# Fitting an antibody to a metal-sulfur cluster assembly factor

How does an antibody grip a surface made largely of loops, where prolines and oily side chains lie among charges and exposed backbone? It has to cover the nonpolar patches while giving any polar group it buries a partner to replace water. That is the problem posed by this site on a bacterial metal-sulfur cluster assembly factor.

Target sequence: MLTREVVVEALEDCYDPEIPVNIVDLGLVYDVRLDGTKVEVDFTLTAPGCGMAYVIRDDIHAKLSAIEGVSDVVVNIVWEPAWTPDRMSENARKALGFG

Starting antibody Fv: VH: EVHLQQSGPELVKPGASVKMSCKTSGYMIQLQVIHWMKQSHGKSLEWIGGINIKNGGTTYNQKFKVRATLTVGRSSSTAYMDLRSLTSEDSAVYYCVRSITFIGDFFDVWGAGTTVTVSS VL: DIVLTQSPGSLTVSLGQRATISCRASESLYGYGIQYLHWYQQKPGQSPKLLIYRASHLFFGIPARFNGSGSGTDFALTINPVEADDVATYFCQQERKYPITFGGGTKLEIK

Co-folded model of the target and the binder:
């Protein structure tokens, strides 16, 4: 039973190694696409350009590949639109002291 | 809630040094960069430098680098600024402010300021 | 260093009117899809307070009557309608390049 909710739940276990807030709560996941057993994810970074992109991509790929019923995973790094703090969940904002 | 508690006012003579403190408290303090700003009376703000709370890494405005030293007491969550060789032009309010490493250098939490008066 | 020039140095408006404050940068503040320009309010005897980040994003808890606009080298802060609580000095700040720099400030008064 592969659903968007199952994929998002797995993504909530993915992190930038330097940031103790998951990539979903940070608002880094821009799109999740399902085609049968194939999963495609677009994600971004909080700041442009760096080696952390591939660390995070590989973490996403590993976690989604472990989902029962997934046959293929494509993880795309996207740079547009640029990430802004407005994309963070309320829980992430509170954890960072924004209110 | 994030708070920045600054040390009290300083009255010093020309040529002296002053060391002021900024204690941070609240959530995820290890992601914070503490910056120091100078504001002379009735004037704008000048950025002195910043220090990463987690690793002590510093960035300085070259204008201040010879006379200012930023340090951190990680166990006490306190940032320090040591200003040396003071003149009357250093009389100002000095603010500490925080930013979050992965977000950028806009400053949402400010200390109340430390007033330094250099008497002639 | 990037110089930020604010205009006017001071302005006086009536309650309920619009106030517009300009900030011009000596070089572009744009990079990687981001405008690295921020706005602060400072009331007499108080620390500055963040209003707008990245040119146009309202900081959490700030009233919607504050609005930021502009790109590249030309930016504006608009307050509409102006309320009595808005009597303050307003500063722009850039983080596009070190050293971080601030504008000279604009005093807002109400007649």
């Amino acid at each position: 039973m592969l659903t968007r909710e199952v994929v998002v739940e797995a993504l909530e276990d993915c992190y930038d190694p330097e940031i103790p807030v998951n990539i979903v709560d940070l608002g880094l996941v821009y799109d999740v696409r399902l085609d049968g057993t194939k999963v495609e994810v677009d994600f971004t970074l909080t700041a442009p350009g760096c080696g952390m992109a591939y660390v995070i991509r590989d973490d996403i790929h590993a976690k989604l590949s472990a989902i029962e019923g997934v046959s293929d995973v494509v993880v795309n790094i996207v740079w547009e639109p640029a990430w802004t703090p407005d994309r963070m969940s309320e829980n992430a904002r509170k954890a960072l002291g924004f209110g | 809630e994030v708070h920045l508690q600054q040390s009290g006012p300083e009255l010093v003579k020309p040529g002296a040094s002053v060391k002021m403190s900024c204690k941070t408290s609240g959530y995820m303090i290890q992601l914070q960069v503490i910056h120091w700003m100078k504001q002379s009376h009735g004037k704008s703000l000048e950025w002195i430098g910043g220090i990463n709370i987690k690793n002590g890494g510093t960035t300085y405005n070259q204008k201040f680098k010879v006379r200012a030293t930023l340090t951190v007491g990680r166990s006490s969550s306190t940032a320090y600024m040591d200003l040396r060789s003071l003149t009357s032009e250093d009389s100002a309010v000095y603010y500490c402010v925080r930013s979050i490493t992965f977000i950028g250098d806009f400053f949402d939490v400010w200390g109340a300021g430390t007033t330094v008066t250099v008497s002639s | 260093d990037i110089v930020l020039t604010q205009s006017p140095g001071s302005l006086t408006v009536s309650l309920g009117q619009r106030a517009t404050i300009s900030c011009r940068a000596s070089e572009s503040l744009y990079g990687y899809g981001i405008q690295y320009l921020h706005w602060y309010q400072q009331k007499p005897g108080q620390s500055p307070k963040l209003l707008i980040y990245r040119a146009s994003h309202l900081f959490f808890g700030i009233p919607a009557r504050f609005n930021g606009s502009g790109s590249g080298t030309d930016f504006a802060l608009t307050i509409n309608p102006v309320e009595a609580d808005d009597v303050a000095t307003y500063f722009c700040q850039q983080e596009r390049k070190y050293p971080i720099t601030f504008g000279g400030g604009t005093k807002l008064e109400i007649k």

HC and LC mark the antibody's heavy and light chains, and residues with neither label belong to the target. Numbering runs sequentially along each chain, without an antibody numbering scheme. Every structure and every effect on binding here comes from computation, not experiment. Each trial makes replacements in the baseline, the best design so far.

## Trial 1

Problem: HC Phe102, in CDR-H3, lies against Ile19, Leu26, Thr46 and Leu96. LC Phe59 and LC Phe60 touch Phe98, the latter also Arg93. What comes of HC F102N with LC F59R/F60L?

Solution: The variant is expected to be a far weaker binder, and no reliable pose emerges. Removing three aromatic rings probably sacrifices too much nonpolar surface, though their roles cannot be separated.

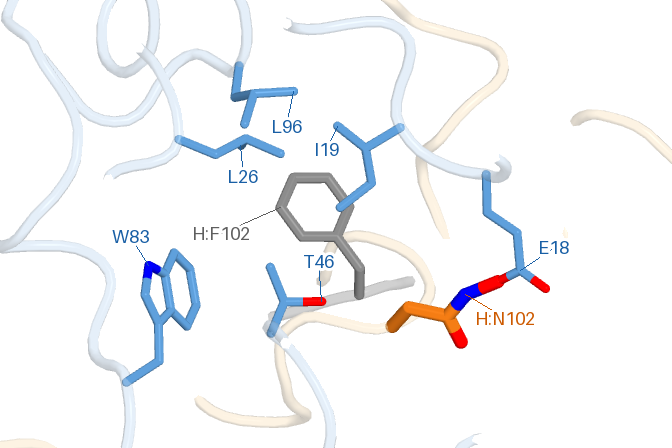
HC F102N near Ile19, Leu26, Thr46 and Leu96, with the old side chain gray, the new one orange and target residues blue. In every panel, a dashed line is a polar contact in that particular model; only those that persist from model to model count as bonds in the text.

## Trial 2

Problem: HC Met28 touches Pro20, Val21 and Ala95, HC Arg98 hydrogen-bonds to the backbone of Leu96 and Gly97, and HC Asp108 meets Phe98. How does HC M28L/R98I/D108M fare?

Solution: The modelled interaction gets weaker. HC Leu28 shifts to Ala95 and Leu96, HC Met108 keeps Phe98, and HC Ile98 makes no lasting contact. Losing the arginine's hydrogen bonds is one plausible cost.

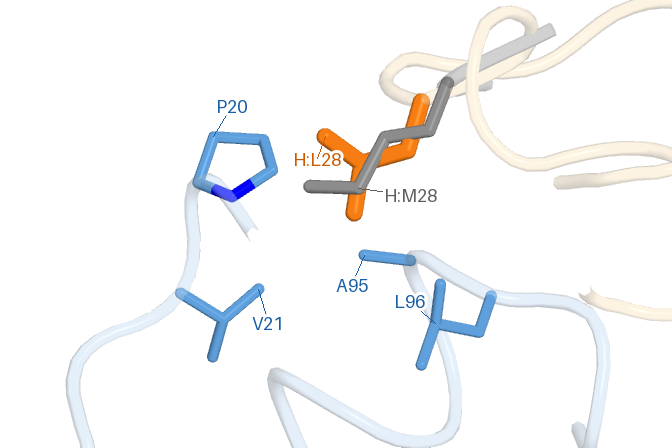
HC M28L beside Pro20, Val21, Ala95 and Leu96.

## Trial 3

Problem: HC Ile103, in CDR-H3, nestles against Trp83, Pro85 and Phe98. What does HC I103P do?

Solution: It is predicted to destabilize the complex severely, leaving the binding geometry uncertain. Proline restricts the backbone and has less reach than isoleucine, so both loop shape and packing may suffer.

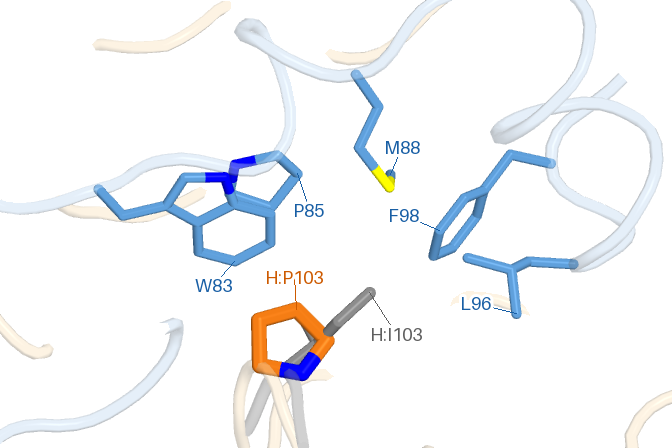
HC I103P laid onto the baseline's pose, near Trp83, Pro85 and Phe98.

## Trial 4

Problem: HC Leu31 touches Pro20, framework residue LC Tyr53 touches Pro85, and LC Phe59 touches Phe98. What follows from HC L31P with LC Y53F/F59L?

Solution: The combination is expected to reduce affinity. Both LC positions keep their partners and add others, but HC Pro31 only grazes Leu96, and HC Met28 loses Pro20 and Val21. The proline may rearrange CDR-H1, although it is not tested alone.

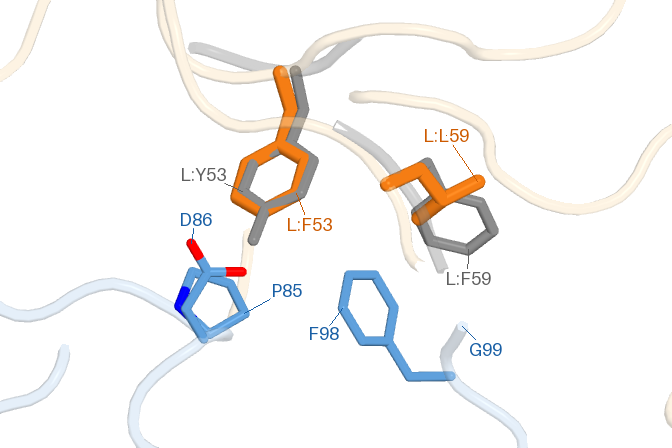
LC Y53F/F59L with Pro85, Asp86, Phe98 and Gly99.

## Trial 5

Problem: LC Ile34, in CDR-L1, rests on Ala82. Does LC I34T make a difference?

Solution: The modelled interaction is essentially unchanged, so the starting design remains the baseline. The smaller, more polar threonine hardly reaches Ala82, suggesting that this contact contributes little.

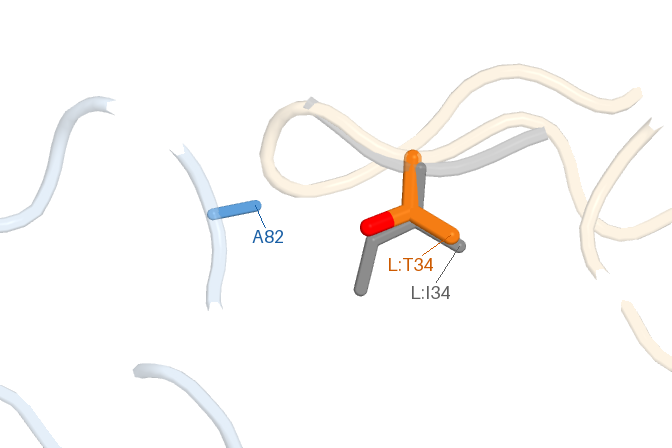
LC I34T next to Ala82.

## Trial 6

Problem: HC Leu31 sits on Pro20, and HC Ile103 on Trp83, Pro85 and Phe98. What happens when HC L31F/I103F makes both aromatic?

Solution: The pair is strongly disfavored by the calculation and yields no dependable pose. Both positions stay hydrophobic, so the likely trouble is size or shape at one or both.

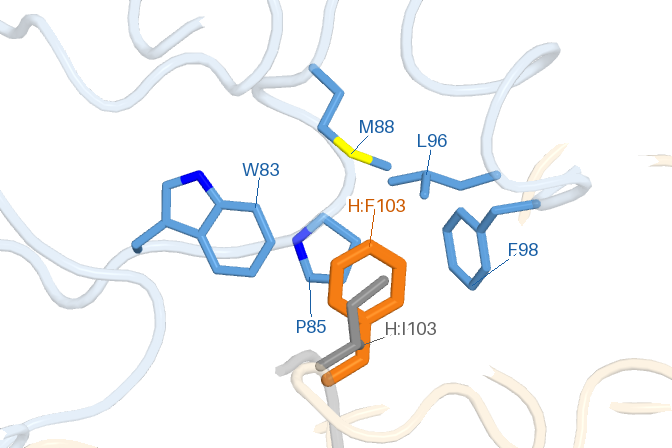
HC I103F among Trp83, Pro85, Met88 and Phe98.

## Trial 7

Problem: HC Phe106, in CDR-H3, leans on Pro85. What is the effect of HC F106M?

Solution: It is expected to enhance affinity, and the variant becomes the baseline. HC Met106 contacts Phe98 instead, while HC Phe102 gains Trp83. A flexible chain in place of a rigid ring may let the loop settle more closely.

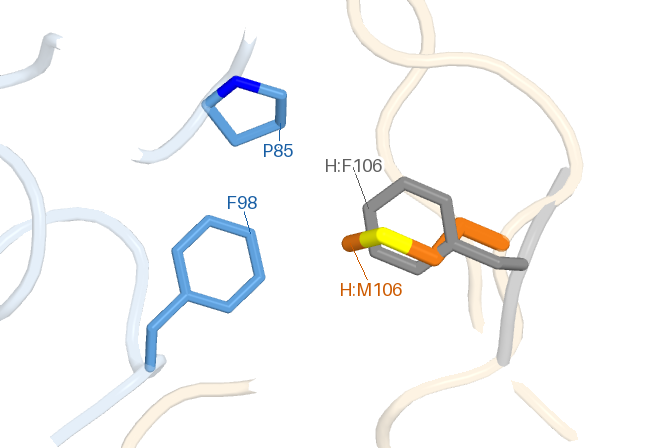
HC F106M with Pro85 and Phe98.

## Trial 8

Problem: In this baseline, HC Met28 touches Pro20, Val21, Ala95 and Leu96, while LC Phe60, in CDR-L2, touches Pro85, Asp86, Arg93 and Phe98. How does HC M28F with LC F60W compare?

Solution: The modelled interaction gets stronger, and both replacements are carried forward. Each keeps the same partners, though HC Phe102 loses its backbone hydrogen bond to Thr46. Larger side chains may cover these patches more fully, but neither can be credited individually.

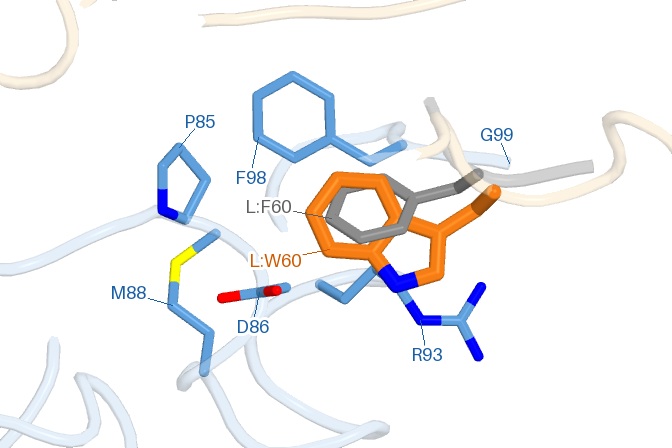
LC F60W beside Pro85, Asp86, Arg93 and Phe98.

## Trial 9

Problem: HC Arg98 hydrogen-bonds to the Leu96 backbone, and LC Trp60 spans Pro85, Asp86, Arg93 and Phe98. What does HC R98S with LC W60F bring?

Solution: This design is expected to be a much weaker binder and cannot be placed reliably on the target. Serine is probably too short to replace the arginine's bond, and the smaller LC ring may add to the cost.

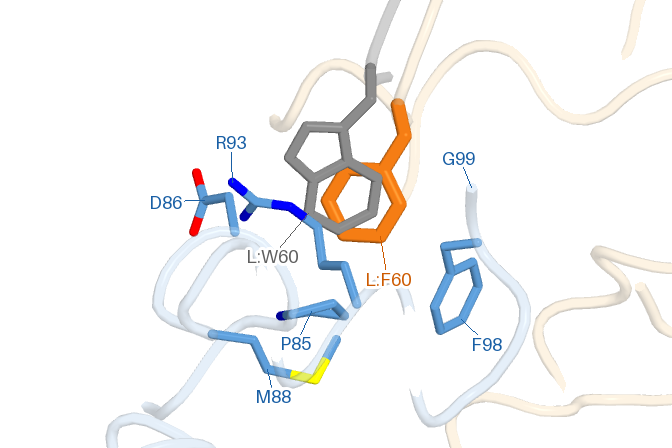
LC W60F near Pro85, Asp86, Arg93 and Phe98.

## Trial 10

Problem: HC Tyr27 only brushes Ala95, while HC Gly56 and LC Gly31 have no regular target partner. What comes of HC Y27R/G56D with LC G31A?

Solution: The set is predicted to stabilize the complex and joins the baseline. The new residues engage the target no more than the old. Elsewhere, HC Phe102 regains its bond to Thr46, and HC Phe28 loses Val21 and Leu96. These contacts do not clearly explain the gain, though replacing glycines might steady the loops.

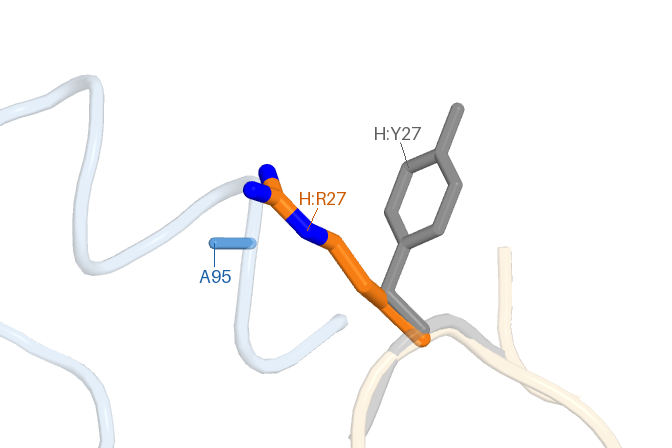
HC Y27R next to Ala95.

## Trial 11

Problem: LC Tyr32 rests on Pro48, whereas HC Gln32 and HC Asn52 make no persistent contact. How does HC Q32W/N52E with LC Y32D fare?

Solution: Predicted affinity stays about level, and the baseline stands. LC Asp32 still meets Pro48, and neither new HC side chain engages the target. The Pro48 contact apparently does not require a ring.

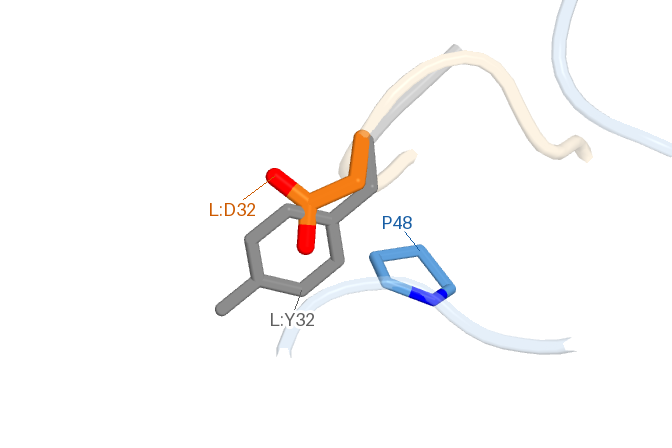
LC Y32D beside Pro48.

## Trial 12

Problem: HC Arg27 grazes Ala95, HC Met106 touches Phe98, and LC Trp60 covers Pro85, Asp86, Arg93 and Phe98. What if HC R27Y/M106F and LC W60F restore the starting residues?

Solution: The modelled interaction gets much weaker. HC Phe106 trades Phe98 for Pro85, and LC Phe60 does not reach Pro85. Poorer packing around these two target residues is a plausible cause.

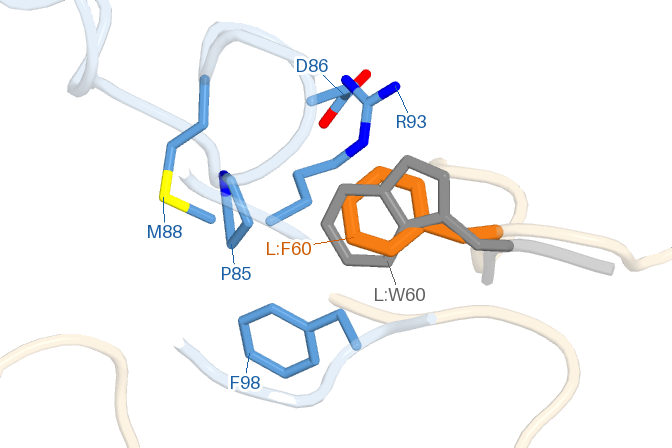
LC W60F with Pro85, Asp86, Arg93 and Phe98.

## Trial 13

Problem: HC Ile100, in CDR-H3, now lies only lightly against Leu96 and Phe98. What does HC I100K do?

Solution: It is expected to reduce affinity sharply. The lysine contacts both residues and hydrogen-bonds to the Leu96 backbone, but HC Arg98 loses its own bond there. HC Leu31 also loses Pro20, and HC Phe102 loses Leu26. A second positive charge may compete with the arginine and unsettle the surrounding fit.

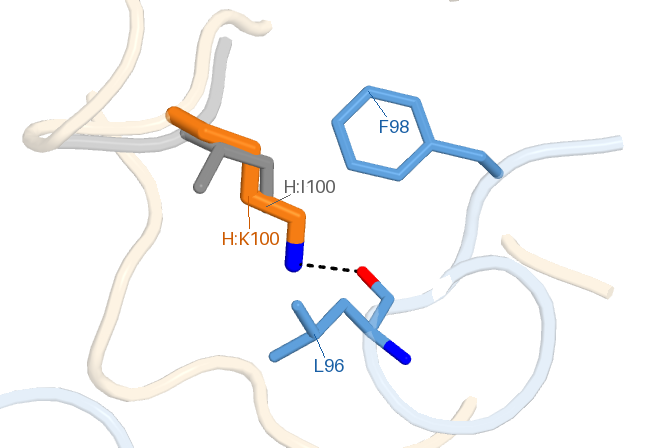
HC I100K beside Leu96 and Phe98.

## Trial 14

Problem: Neither HC Gln32 in CDR-H1 nor LC Lys97 in CDR-L3 consistently touches the target. What results from HC Q32W with LC K97S?

Solution: The pair is neither favored nor disfavored by the calculation and is not kept. Both positions still lack a steady partner, which probably explains their tolerance.

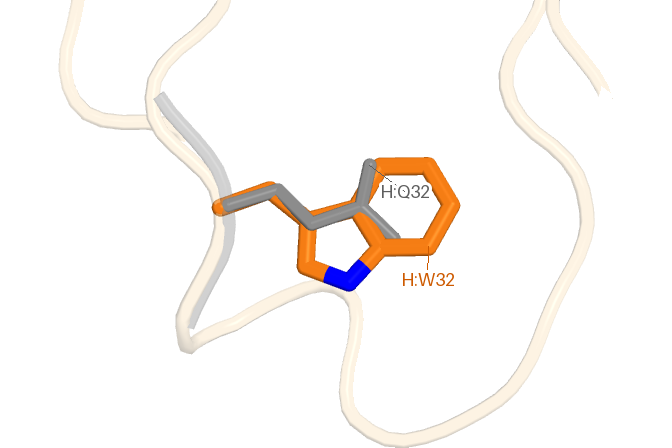
HC Q32W, with no target residue close enough to draw.

## Trial 15

Problem: HC Phe102 contacts Ile19, Leu26, Thr46, Trp83 and Leu96, and its backbone hydrogen-bonds to Thr46. How does HC F102M compare?

Solution: The variant is expected to be a weaker binder. Methionine keeps the backbone bond but leaves the hydrophobic cluster for Glu18. A broad, flat ring seems to bridge that cluster in a way that a slender chain does not.

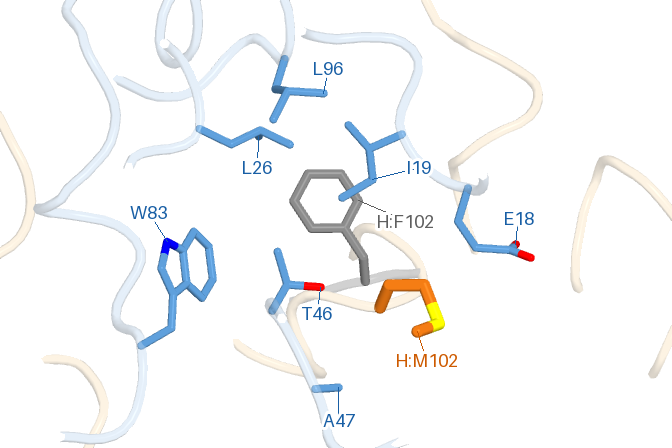
HC F102M among Glu18, Ile19, Leu26, Thr46, Trp83 and Leu96.

## Trial 16

Problem: HC Phe28 lies on Pro20 and Ala95, HC Lys54 forms a salt bridge with Glu18, and LC Ala31 has no stable contact. What follows from HC F28N/K54R with LC A31K?

Solution: The set is predicted to destabilize the complex greatly. HC Arg54 preserves the salt bridge and LC Lys31 stays unengaged, while HC Asn28 swaps nonpolar packing for a hydrogen bond to the Ala95 backbone. That exchange is the likeliest cause, though this trial does not isolate it.

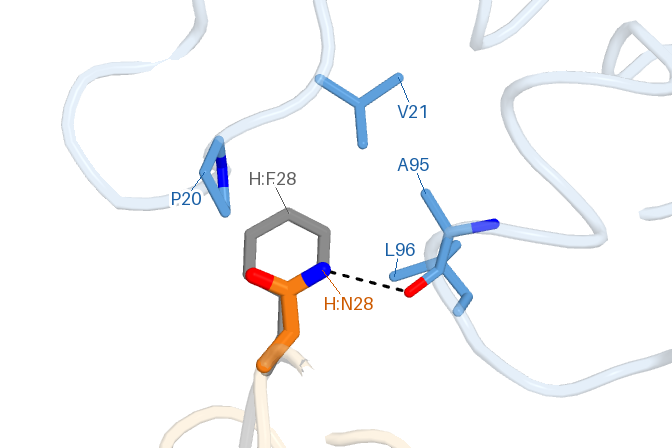
HC F28N near Pro20, Val21, Ala95 and Leu96.

## Trial 17

Problem: HC Gln32 and HC Asn52 lack lasting target contacts. What does HC Q32W/N52E do with LC Tyr32 left in place?

Solution: The modelled interaction hardly changes, and the baseline is retained. Neither new side chain finds a partner. The similar result in trial 11 suggests that LC Y32D is roughly neutral too.

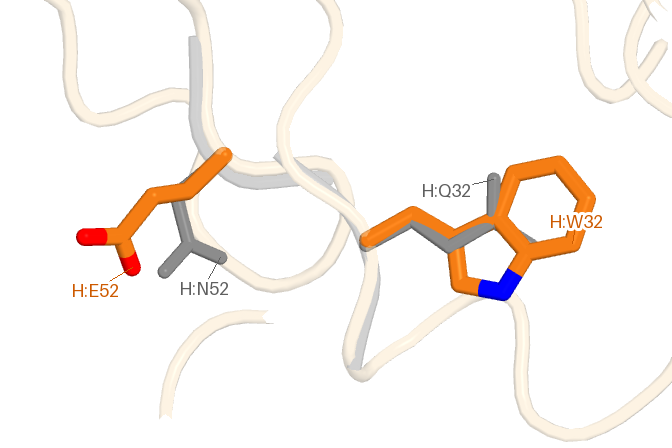
HC Q32W/N52E, with no target residue near enough to show.

## Trial 18

Problem: HC Phe28, in CDR-H1, covers Pro20 and Ala95. What is the effect of HC F28N alone?

Solution: It is expected to reduce affinity steeply, so it could account for trial 16 by itself. Asparagine again bonds to the Ala95 backbone. Since water can supply a similar bond, this probably does little to repay the lost hydrophobic cover.

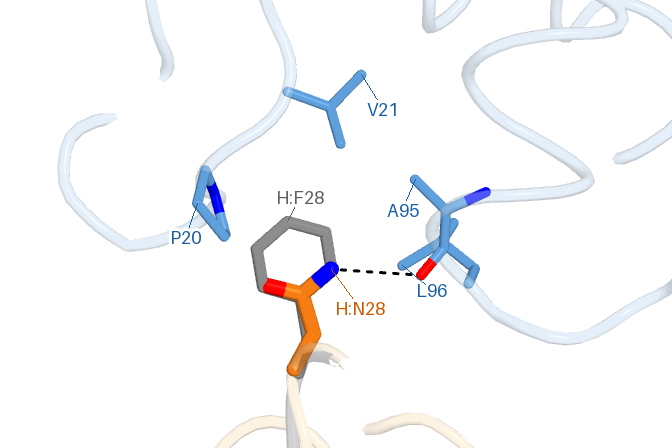
HC F28N with Pro20, Val21, Ala95 and Leu96.

## What the predictions favor

The best design carries HC Y27R/M28F/G56D/F106M and LC G31A/F60W, from trials 7, 8 and 10. It is expected to be a far stronger binder than the starting antibody, and its interface is modelled with confidence.

Final design: VH: EVHLQQSGPELVKPGASVKMSCKTSGRFIQLQVIHWMKQSHGKSLEWIGGINIKNDGTTYNQKFKVRATLTVGRSSSTAYMDLRSLTSEDSAVYYCVRSITFIGDMFDVWGAGTTVTVSS VL: DIVLTQSPGSLTVSLGQRATISCRASESLYAYGIQYLHWYQQKPGQSPKLLIYRASHLFWGIPARFNGSGSGTDFALTINPVEADDVATYFCQQERKYPITFGGGTKLEIK

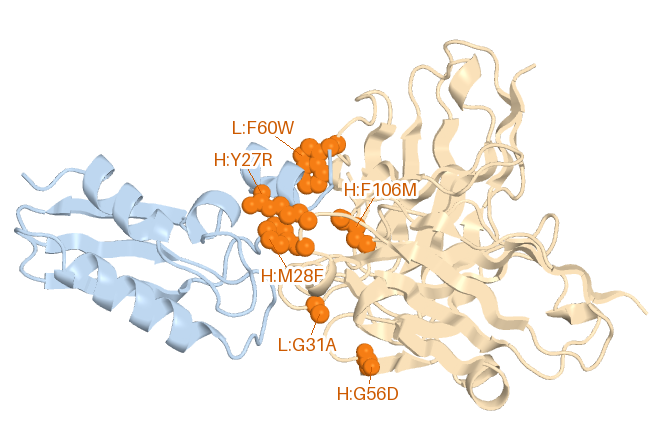
The whole final complex, with the target pale blue, the binder pale orange and side chains that differ from the start as orange spheres.

The predictions favor a closely fitted hydrophobic CDR-H3. That means an aromatic ring at HC 102 for the cluster around Ile19, Leu26 and Trp83, isoleucine at HC 103, and flexible methionine at HC 106 against Phe98. On the flanks they favor large nonpolar side chains, with HC Phe28 over Pro20 and Ala95 and LC Trp60 across Pro85, Arg93 and Phe98, although the gain from those two is seen only jointly.

The favored design also has polar anchors: HC Arg98 to the backbone of Leu96 and Gly97, HC Lys54 to Glu18, LC Arg54 to the Trp83 backbone, and LC His57 to Asp86. None is tested alone. HC 32, HC 52, LC 32, LC 34 and LC 97 tolerate the replacements tried.

The calculations argue against proline at HC 103, lysine at HC 100, asparagine at HC 28 and losing the ring at HC 102. At this site, they favor preserving well-fitted nonpolar packing over adding a hydrogen bond that disturbs it.